# Fitting an antibody to an acidic site on streptococcal hemagglutinin

This site on Streptococcus hemagglutinin posed a problem of charge and solvation. Its loops and helices carried many carboxylates, interspersed with lysines and small hydrophobic patches. Carboxylates are costly to pull out of water, so an antibody covering them had to offer polar partners in return. All structures and binding outcomes described here were computed from models of the complex, and none was measured.

Target sequence: MQEFFETDFGEQLKSSVRKTKRQYDGQTIYEVVDKSIPGLKKGDQLYLDGSHKDHIEVFDKRGKFKKVINLDGSVNDVKTKNALGRNI

Starting antibody Fv: VH: DVQLVESGGGLVQPGGSRKLSCAASGFTKKYETMHWVRQAPEKGLEWVAYISLFGNTIYYADTVKGRFTISRDNPKNTLFLQMTSLRSEDTAMYYCARYEFNKKVMAVVLKVWGAGTTVTVSS VL: DIQLTQSPASLAVSLGQRVTISCRASESVSYDEIDYLQWYQQKPGQPPKLLIYAASHLESGVPARFSGSGSGTDFSLNIHPVEEDDIAMYFCQQTLLSKLTFGGGTKLEIK

This is the structural model for those sequences.
């Protein structure tokens, strides 16, 4: 996550999230704290994929899967479709 | 004063090889998704290759897959396109282009383009 | 893959007229209420220049006489009033998929 926050998308996202004490798959969960970024809602939860560190997984405040975002900020349509119905 | 500068173009015979470089400067963020896009003389734009900001994800257009290799050297802010088995239809101006993330719309765009370098494949 | 079809392929208009260029996608370029469709201007000997992003958002520094509209599969670039500086090629482009595609281009000339 630290290296991601130094990218263009990551830097802009950093002001809209906070680090939590929770983890998923060994990755720290971050929580969205405002509505400044379209497609993200306050309370949404996100983490960097631990396997390839090539995308961000987004869940709603109740832990229901929403989408996968590439590290450049684009939506990963294939991974999003394959992950529908997951929970954390 | 962000800038992308392509180099390594020139005349090459069919079946030959060429390695293009793209030097990035002036960007406050070093790591971003980059593309190669080409344009044949008097033709439209054709996307060639994609490399993710850390280099872990790569895509190619079907027309070049197996013959072209995209890579990057992030410490040196340099993007590469290794071309092999060149054909006359590969003759084009080759641009490197860099994504920019726009927070307003949660989207990326190819905002910064180089001036291009020409590859001519001819006997 | 998503194919983009532009029309017309070329046109010539008088200064001050309105121009509308169409871009049609073979499948939707929209996801989560965002349209991943851009418009570029390219003058001879120059790289493409971004005009419009996300279908309708004007890039910084681009004159207000340029506008974009549409969603899903059908998009338009509008230029009004046309000025001499607008002589160029115009391309639509999608970024929904990582494998980018461009429209075939539209050549604008002034009569």
């Amino acid at each position: 996550m630290q290296e991601f926050f130094e990218t263009d998308f990551g830097e802009q996202l950093k002001s809209s999230v906070r680090k939590t004490k929770r983890q998923y798959d060994g990755q720290t969960i971050y929580e969205v704290v405002d509505k400044s970024i379209p497609g993200l809602k306050k309370g949404d939860q996100l983490y960097l994929d631990g396997s390839h560190k090539d995308h961000i997984e987004v869940f709603d405040k109740r832990g229901k899967f929403k989408k996968v975002i590439n590290l450049d900020g684009s939506v990963n349509d294939v991974k999003t479709k394959n992950a529908l119905g997951r929970n954390i | 004063d962000v800038q992308l500068v392509e180099s390594g173009g020139g005349l090459v015979q069919p079946g030959g090889s060429r390695k293009l470089s793209c030097a990035a400067s002036g960007f406050t963020k070093k790591y971003e998704t980059m593309h190669w896009v080409r344009q044949a003389p008097e033709k439209g734009l054709e996307w060639v290759a994609y490399i993710s900001l850390f280099g872990n994800t790569i895509y190619y257009a079907d027309t070049v897959k197996g013959r072209f290799t995209i890579s990057r050297d992030n410490p040196k802010n340099t993007l590469f396109l290794q071309m092999t088995s060149l054909r006359s239809e590969d003759t084009a101006m080759y641009y490197c282009a860099r994504y920019e993330f726009n927070k307003k719309v949660m989207a990326v765009v190819l905002k910064v383009w180089g001036a291009g370098t020409t590859v001519t494949v001819s006997s | 893959d998503i194919q983009l079809t532009q029309s017309p392929a070329s046109l010539a208009v008088s200064l001050g007229q309105r121009v509308t260029i169409s871009c049609r996608a073979s499948e939707s370029v929209s996801y989560d209420e965002i349209d991943y469709l851009q418009w570029y201007q390219q003058k001879p000997g120059q790289p493409p220049k971004l005009l419009i992003y996300a279908a309708s958002h004007l890039e910084s520094g681009v004159p207000a006489r340029f506008s974009g509209s549409g969603s899903g599969t059908d998009f338009s670039l509008n230029i009004h009033p046309v000025e001499e500086d607008d002589i160029a090629m115009y391309f639509c482009q999608q970024t929904l998929l990582s494998k980018l595609t461009f429209g075939g281009g539209t050549k604008l000339e002034i009569k």

HC and LC mark the antibody's heavy and light chains, and residues without either prefix belong to the target. Numbering is sequential along each chain and follows no antibody scheme.

In the starting model, HC T33, HC L53, HC Y99 and HC V108 surrounded D72, while HC F101 and HC M106 covered the region around F9. HC K29 formed a salt bridge with E11, as did LC D32 with K67. Each round was built on the best design so far, called the baseline, and compared with it.

## Round 1: CDR-H3 and CDR-L3

HC M106Y and LC S98T together were predicted to boost binding. The methionine had lain against F9, I37, P38 and I69. Tyrosine kept I37 and P38, gave up the others, and hydrogen-bonded to Q12. LC S98 had only grazed N70, whereas threonine made backbone and side-chain hydrogen bonds with D77. The new polar contacts plausibly outweighed the lost packing, though neither substitution was tested alone. Both entered the baseline.

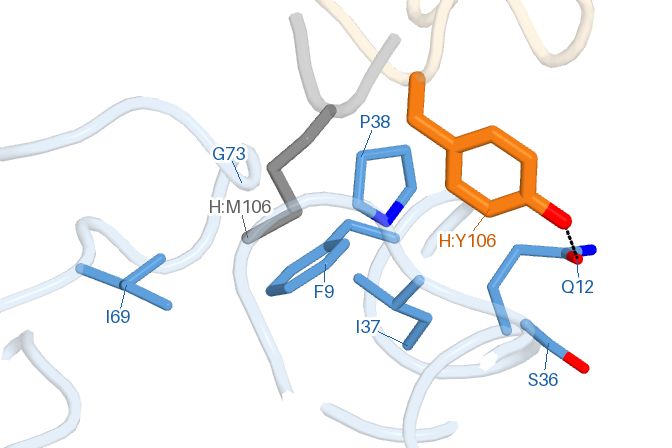
HC M106Y is shown near F9, Q12, I37 and P38, with the old side chain gray, the new one orange and target residues blue. Each close-up shows one of several predicted models, with close polar atoms joined by dashes; the description keeps to bonds found in a majority of the models.

## Round 2: CDR-H2 and CDR-L3

The combination of HC T57K, HC Y59F and LC L97D was predicted to diminish binding sharply. In the baseline, HC T57 made a backbone hydrogen bond with D54, HC Y59 bonded to N76, and LC L97 rested on D77. The variant could not be placed reliably on the target. Losing the tyrosine hydroxyl and setting a carboxylate beside D77 were both possible causes. The baseline stood.

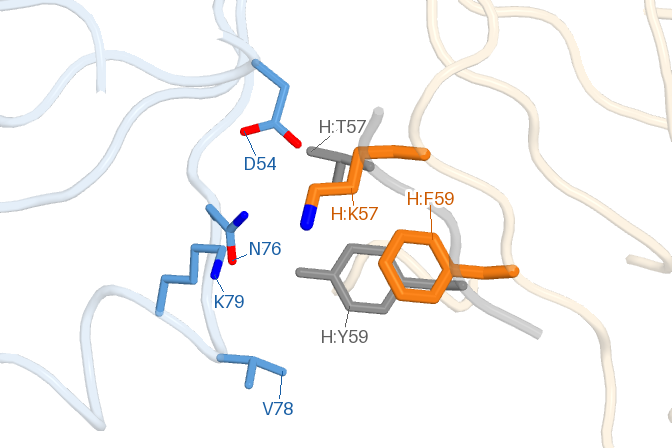
HC T57K and HC Y59F are shown with D54, N76, V78 and K79.

## Round 3: The heavy-chain loops

HC T33N, HC T57D and the reversion HC Y106M were predicted to diminish binding. Asparagine preserved the hydrogen bond from HC T33 to D72 but not its packing. Methionine touched Q12 and P38, without the tyrosine's hydrogen bond or its contact with I37. The aspartate exchanged a backbone bond to D54 for a salt bridge with K79, which apparently did not offset the losses. None was kept.

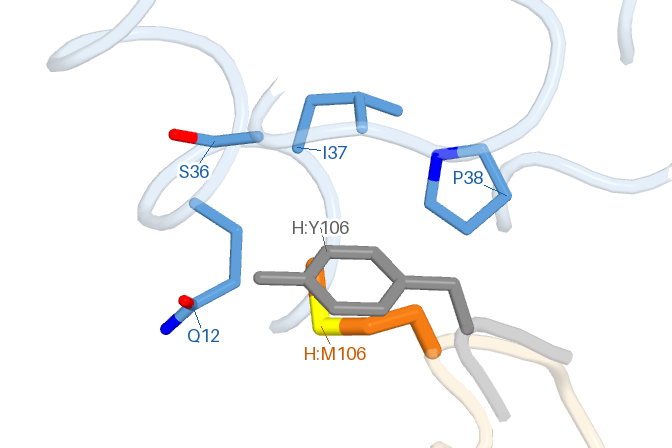
HC Y106M is shown with Q12, I37 and P38.

## Round 4: CDR-H2 and CDR-L3

With HC S52H, HC F54N and LC L97R, predicted binding diminished greatly. HC S52 had hydrogen-bonded to D54, HC F54 had covered E3 and L71, and LC L97 had touched D77. No trustworthy arrangement emerged to show what replaced these contacts. Histidine may have been too bulky for the serine's place, and asparagine offered L71 little nonpolar surface. The set was dropped.

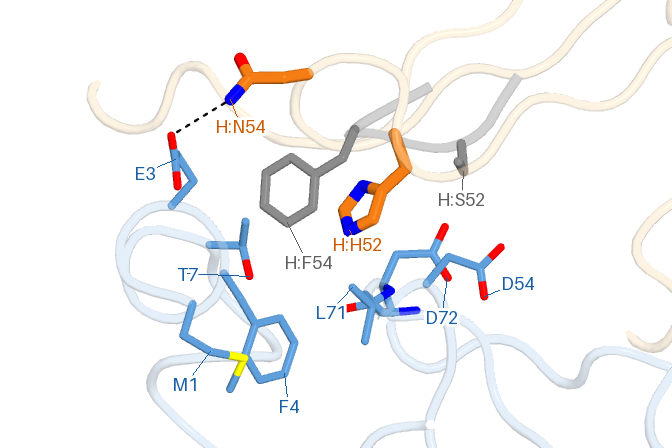
HC F54N and HC S52H are shown with E3, D54 and L71.

## Round 5: CDR-H2 and CDR-L3

The substitutions HC N56S, HC T57D and LC L96A were predicted to boost binding. Where the asparagine had merely rested against D54, serine added backbone and side-chain hydrogen bonds, and neighboring HC G55 gained a backbone bond to the same residue. HC D57 again paired with K79, suggesting that it had not been the liability in round 3. LC position 96 made no lasting target contact before or after.

A reasonable reading was that CDR-H2 now replaced more of the water around D54 while matching the charge of K79. All three substitutions were carried forward.

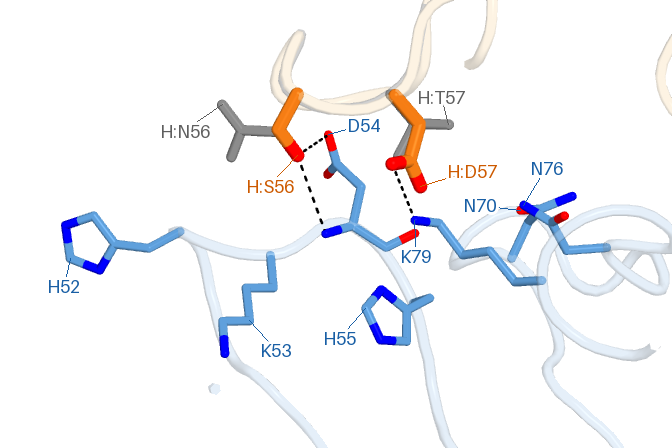
HC T57D and HC N56S are shown with H52, D54 and K79.

## Round 6: CDR-H2 and CDR-H3

Pairing HC G55P with HC Y106I was predicted to diminish binding. Proline, which has no amide hydrogen and restricts the backbone, lost the glycine's bond to D54. Nearby, HC L53 came away from T7 and D72. Isoleucine retained the tyrosine's packing on I37 and P38 and also touched Q12, to which the tyrosine no longer bonded in this baseline. The contacts thus pointed more toward the proline, without isolating it. Neither was retained.

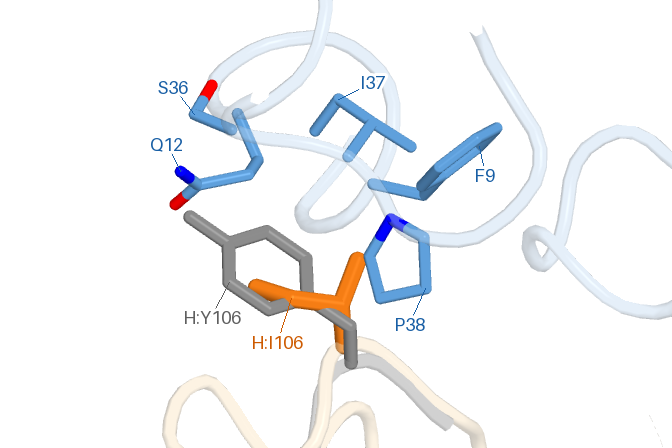
HC Y106I is shown with Q12, I37 and P38.

## Round 7: CDR-H2 and CDR-H3

HC L53P, HC D57Y and HC Y99N were predicted to diminish binding severely. The leucine had contacted T7, L71 and D72, the aspartate had paired with K79, and HC Y99 had lain against D72. The new complex was too uncertain to interpret, but removing a salt bridge while disturbing the packing around D72 could have accounted for the result. The baseline was unchanged.

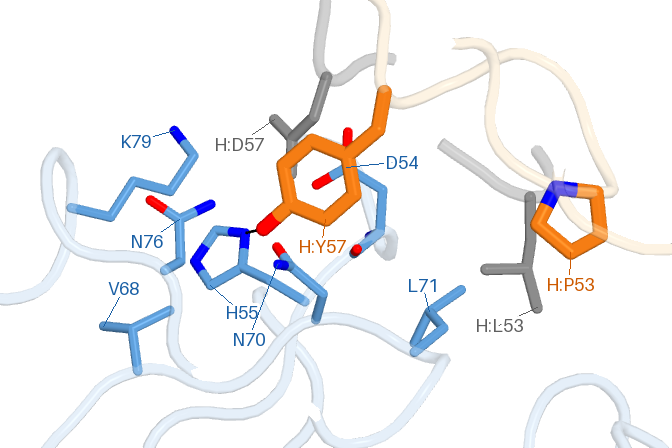
HC D57Y and HC L53P are shown with D54, L71 and K79.

## Round 8: CDR-H1, CDR-H2 and CDR-L1

Predicted binding diminished with HC E32S, HC Y50K and LC D32H. The serine removed a negative charge close to D8 and D72, but made no stable contact of its own. Lysine lost the hydrogen bond from HC Y50 to N70. Histidine gave up the K67 salt bridge and the P38 contact, although LC Y31 gained a hydrogen bond to K67. Any relief from repulsion seemed too small to cover these losses, and the set was discarded.

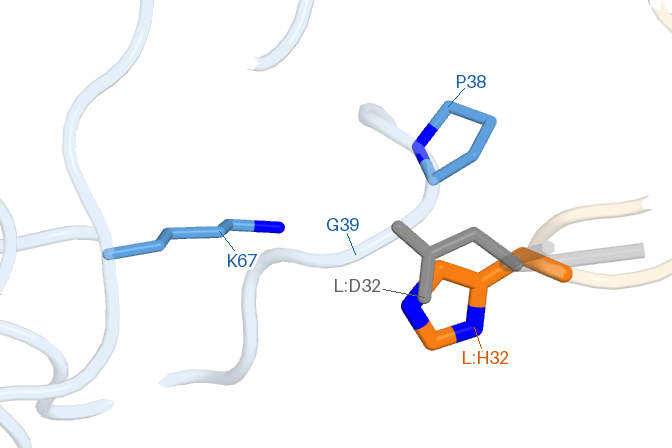
LC D32H is shown with P38, G39 and K67.

## Round 9: CDR-H2 and CDR-H3

Together, HC D57E, HC Y59F and HC Y106H were predicted to diminish binding by a wide margin. Glutamate kept the K79 salt bridge and bonded to N76, but its longer side chain brought negative charge against D54. Phenylalanine stayed on V78 and lost the tyrosine's bond to N76. Histidine left I37, touched F9 and bonded to Q12.

The bonds from HC Y50 to N70 and from HC G55 to D54 also disappeared, suggesting that even conservative substitutions could unsettle the CDR-H2 network. None was adopted.

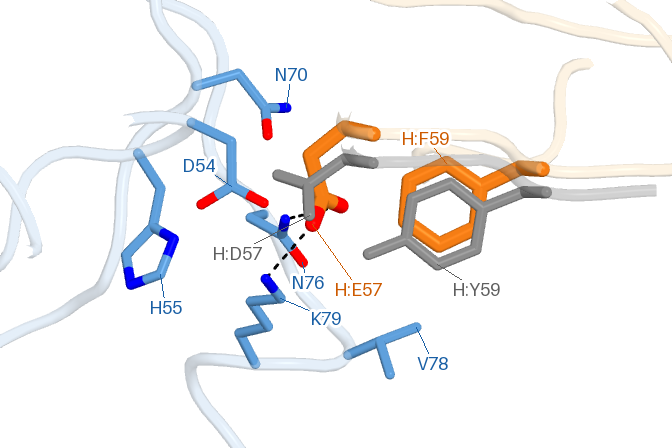
HC D57E and HC Y59F are shown with D54, N76, V78 and K79.

## Round 10: The heavy-chain loops

The combination of HC Y31H, HC F54K and HC V108P was predicted to boost binding. Lysine gave up the phenylalanine's contact with L71, but turned simple packing on E3 into a salt bridge, bonded to the backbone of K53 and kept the backbone bond with D54. Proline extended the valine's packing from D72 to S74. HC Y31 had only brushed E3, and histidine there made no persistent contact.

Better charge pairing and a more constrained CDR-H3 may both have helped, even though HC L53 withdrew from T7 and D72. This design became the baseline.

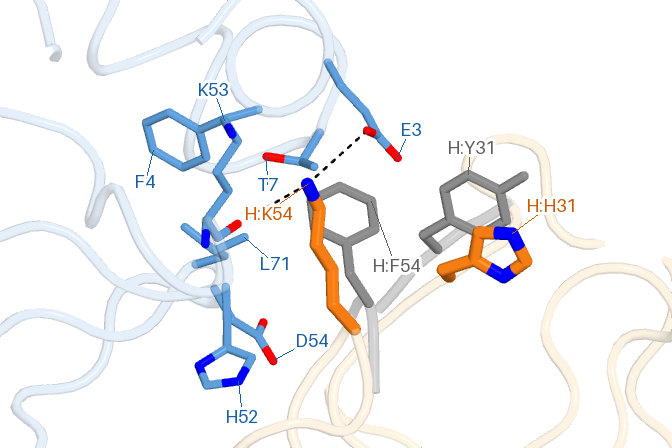
HC F54K and HC Y31H are shown with E3, K53, D54 and L71.

## Round 11: CDR-L2 and CDR-L3

LC E59Q, LC T95S and LC L97R were predicted to leave binding about the same. The first two positions had no regular contact with the target in either form. Arginine rested on D77 as leucine had, without forming a salt bridge. Its tolerance here suggested that the heavy-chain substitutions had mattered more in round 4. The baseline was kept as it was.

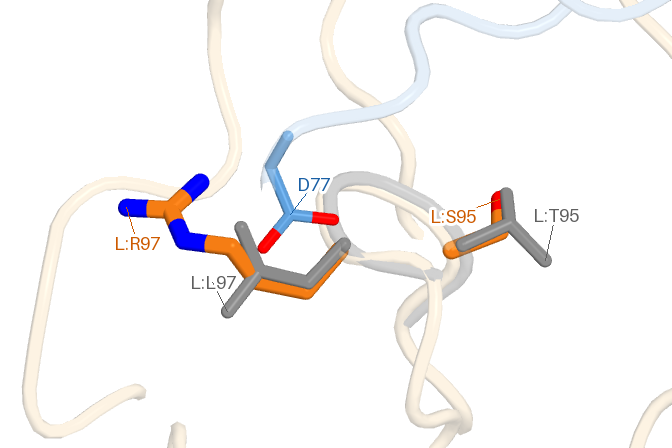
LC L97R and LC T95S are shown with D77.

## Round 12: CDR-H2 and CDR-H3

Introducing HC K54Y, HC G55L and HC P108L was predicted to diminish binding greatly. Tyrosine regained L71, but reduced the E3 salt bridge to a hydrogen bond and lost the bond to the K53 backbone. Both leucines preserved their predecessors' contacts, while HC E32 and HC T33 stopped packing against D72. Lost charge pairing and altered loop shapes may have contributed, but the contacts did not fully explain so large a drop. The set was rejected.

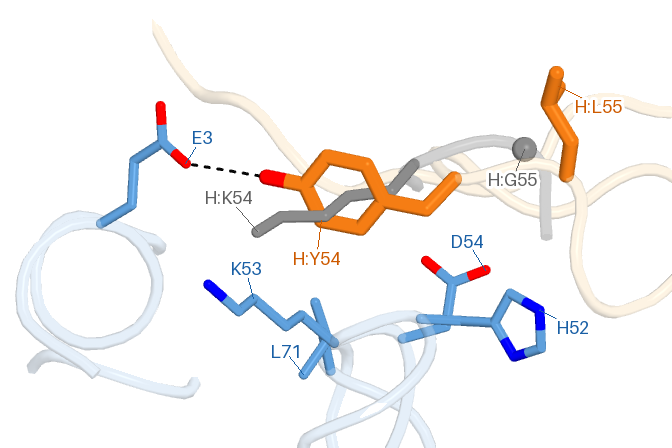
HC K54Y and HC G55L are shown with E3, K53, D54 and L71.

## Round 13: CDR-H2 and CDR-L1

For HC S52D, HC Y59I and LC I34M, the prediction was steeply diminished binding. The original residues had engaged D54, the N76 and V78 pair, and P38, respectively. The variant had no dependable placement, so only chemical inference was available: aspartate put a like charge where serine had bonded to D54, and an isoleucine side chain could not bond to N76. The baseline remained.

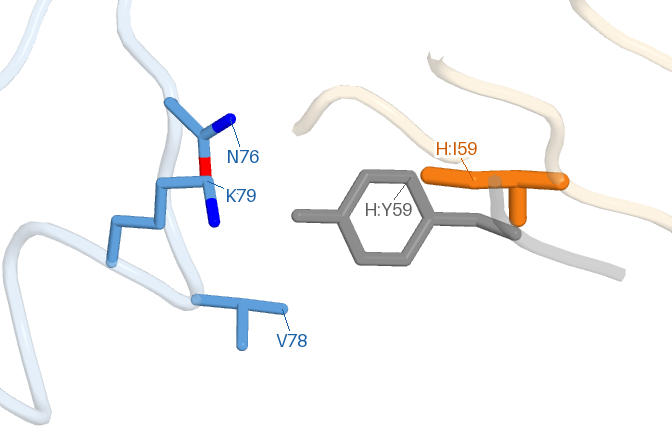
HC Y59I is shown with N76, V78 and K79.

## Round 14: CDR-H2 and CDR-H3

HC K54F, HC S56N and HC P108V, all returns to starting residues, were predicted to diminish binding. Phenylalanine recovered L71 at the expense of the E3 salt bridge and the K53 contacts. Asparagine reached the backbone of H52 but lost the serine's side-chain bond to D54, and HC G55 also let go of D54. Valine no longer touched S74. These losses supported the readings of rounds 5 and 10, and the reversions were not kept.

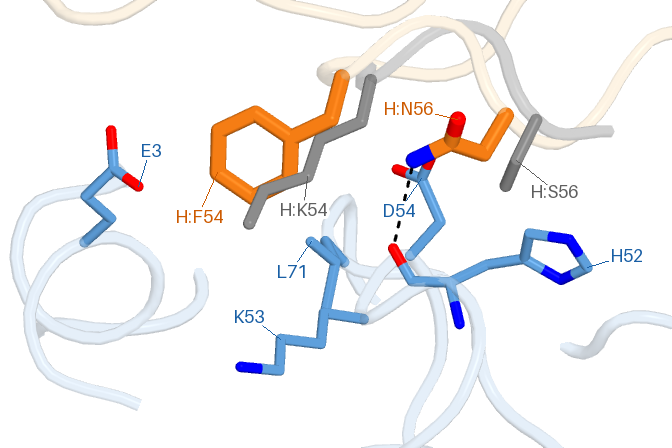
HC K54F and HC S56N are shown with E3, H52, K53 and D54.

## Round 15: CDR-H3 and CDR-L1

HC Y99I with LC I34G was predicted to diminish binding. Isoleucine still contacted D72, as the tyrosine had, but glycine had no side chain to maintain the packing on P38. HC Y50 also lost its bond to N70. A new salt bridge between HC K103 and E11 apparently did not compensate, and the baseline stood.

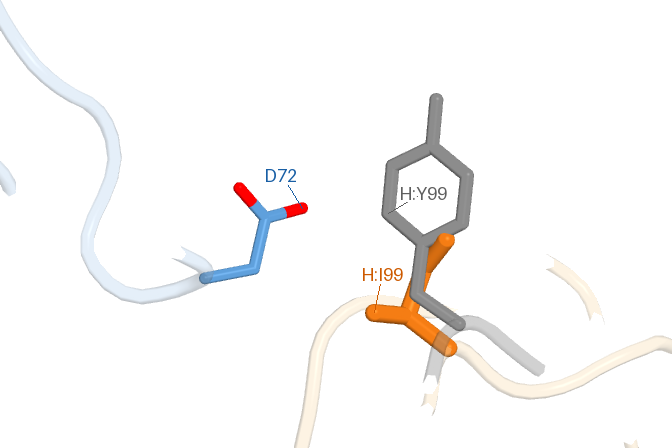
HC Y99I is shown with D72.

## The resulting design

The best design was the one from round 10. It carried HC Y31H, HC F54K, HC N56S, HC T57D, HC M106Y, HC V108P, LC L96A and LC S98T. It was predicted to bind far better than the starting antibody, with moderate confidence in the modeled interface.

Final sequence: VH: DVQLVESGGGLVQPGGSRKLSCAASGFTKKHETMHWVRQAPEKGLEWVAYISLKGSDIYYADTVKGRFTISRDNPKNTLFLQMTSLRSEDTAMYYCARYEFNKKVYAPVLKVWGAGTTVTVSS VL: DIQLTQSPASLAVSLGQRVTISCRASESVSYDEIDYLQWYQQKPGQPPKLLIYAASHLESGVPARFSGSGSGTDFSLNIHPVEEDDIAMYFCQQTALTKLTFGGGTKLEIK

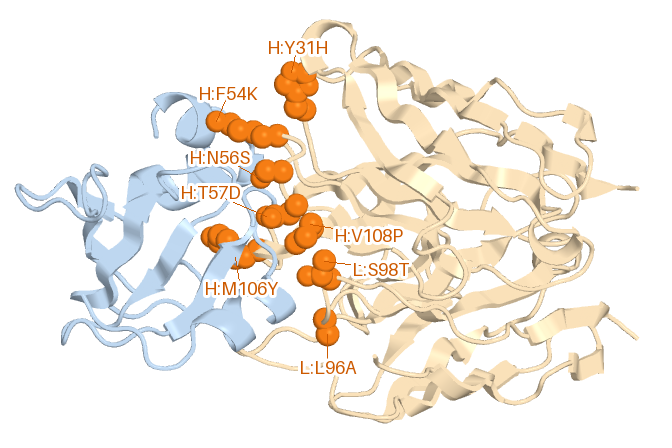
The whole final complex is shown with the target pale blue, the antibody pale orange and side chains that differ from the start as orange spheres.

## What this target wanted from a binder

Substitutions always came in groups, so preferences at single positions remained inferences. Chiefly, the predictions favored small hydrogen-bonding residues around D54, namely HC S52, HC G55 and HC S56. Matched charges accompanied them, with HC K54 facing E3 and a short acid, HC D57, facing K79. Tyrosines at HC positions 50 and 59 supplied bonds to N70 and N76.

Elsewhere, the favored design enclosed D72 with HC T33, HC Y99 and HC P108, and covered the I37 and P38 patch with aromatic HC Y106 and aliphatic LC I34. LC T98 offered D77 a hydroxyl, and LC D32 paired with K67. HC K29 and HC F101 held the region from D8 to Q12 but were never varied.

The predictions went against designs that put proline at HC positions 53 or 55, placed bulk or negative charge at HC position 52, removed the hydroxyl of HC Y59, or gave up the salt bridges to E3, K67 or K79.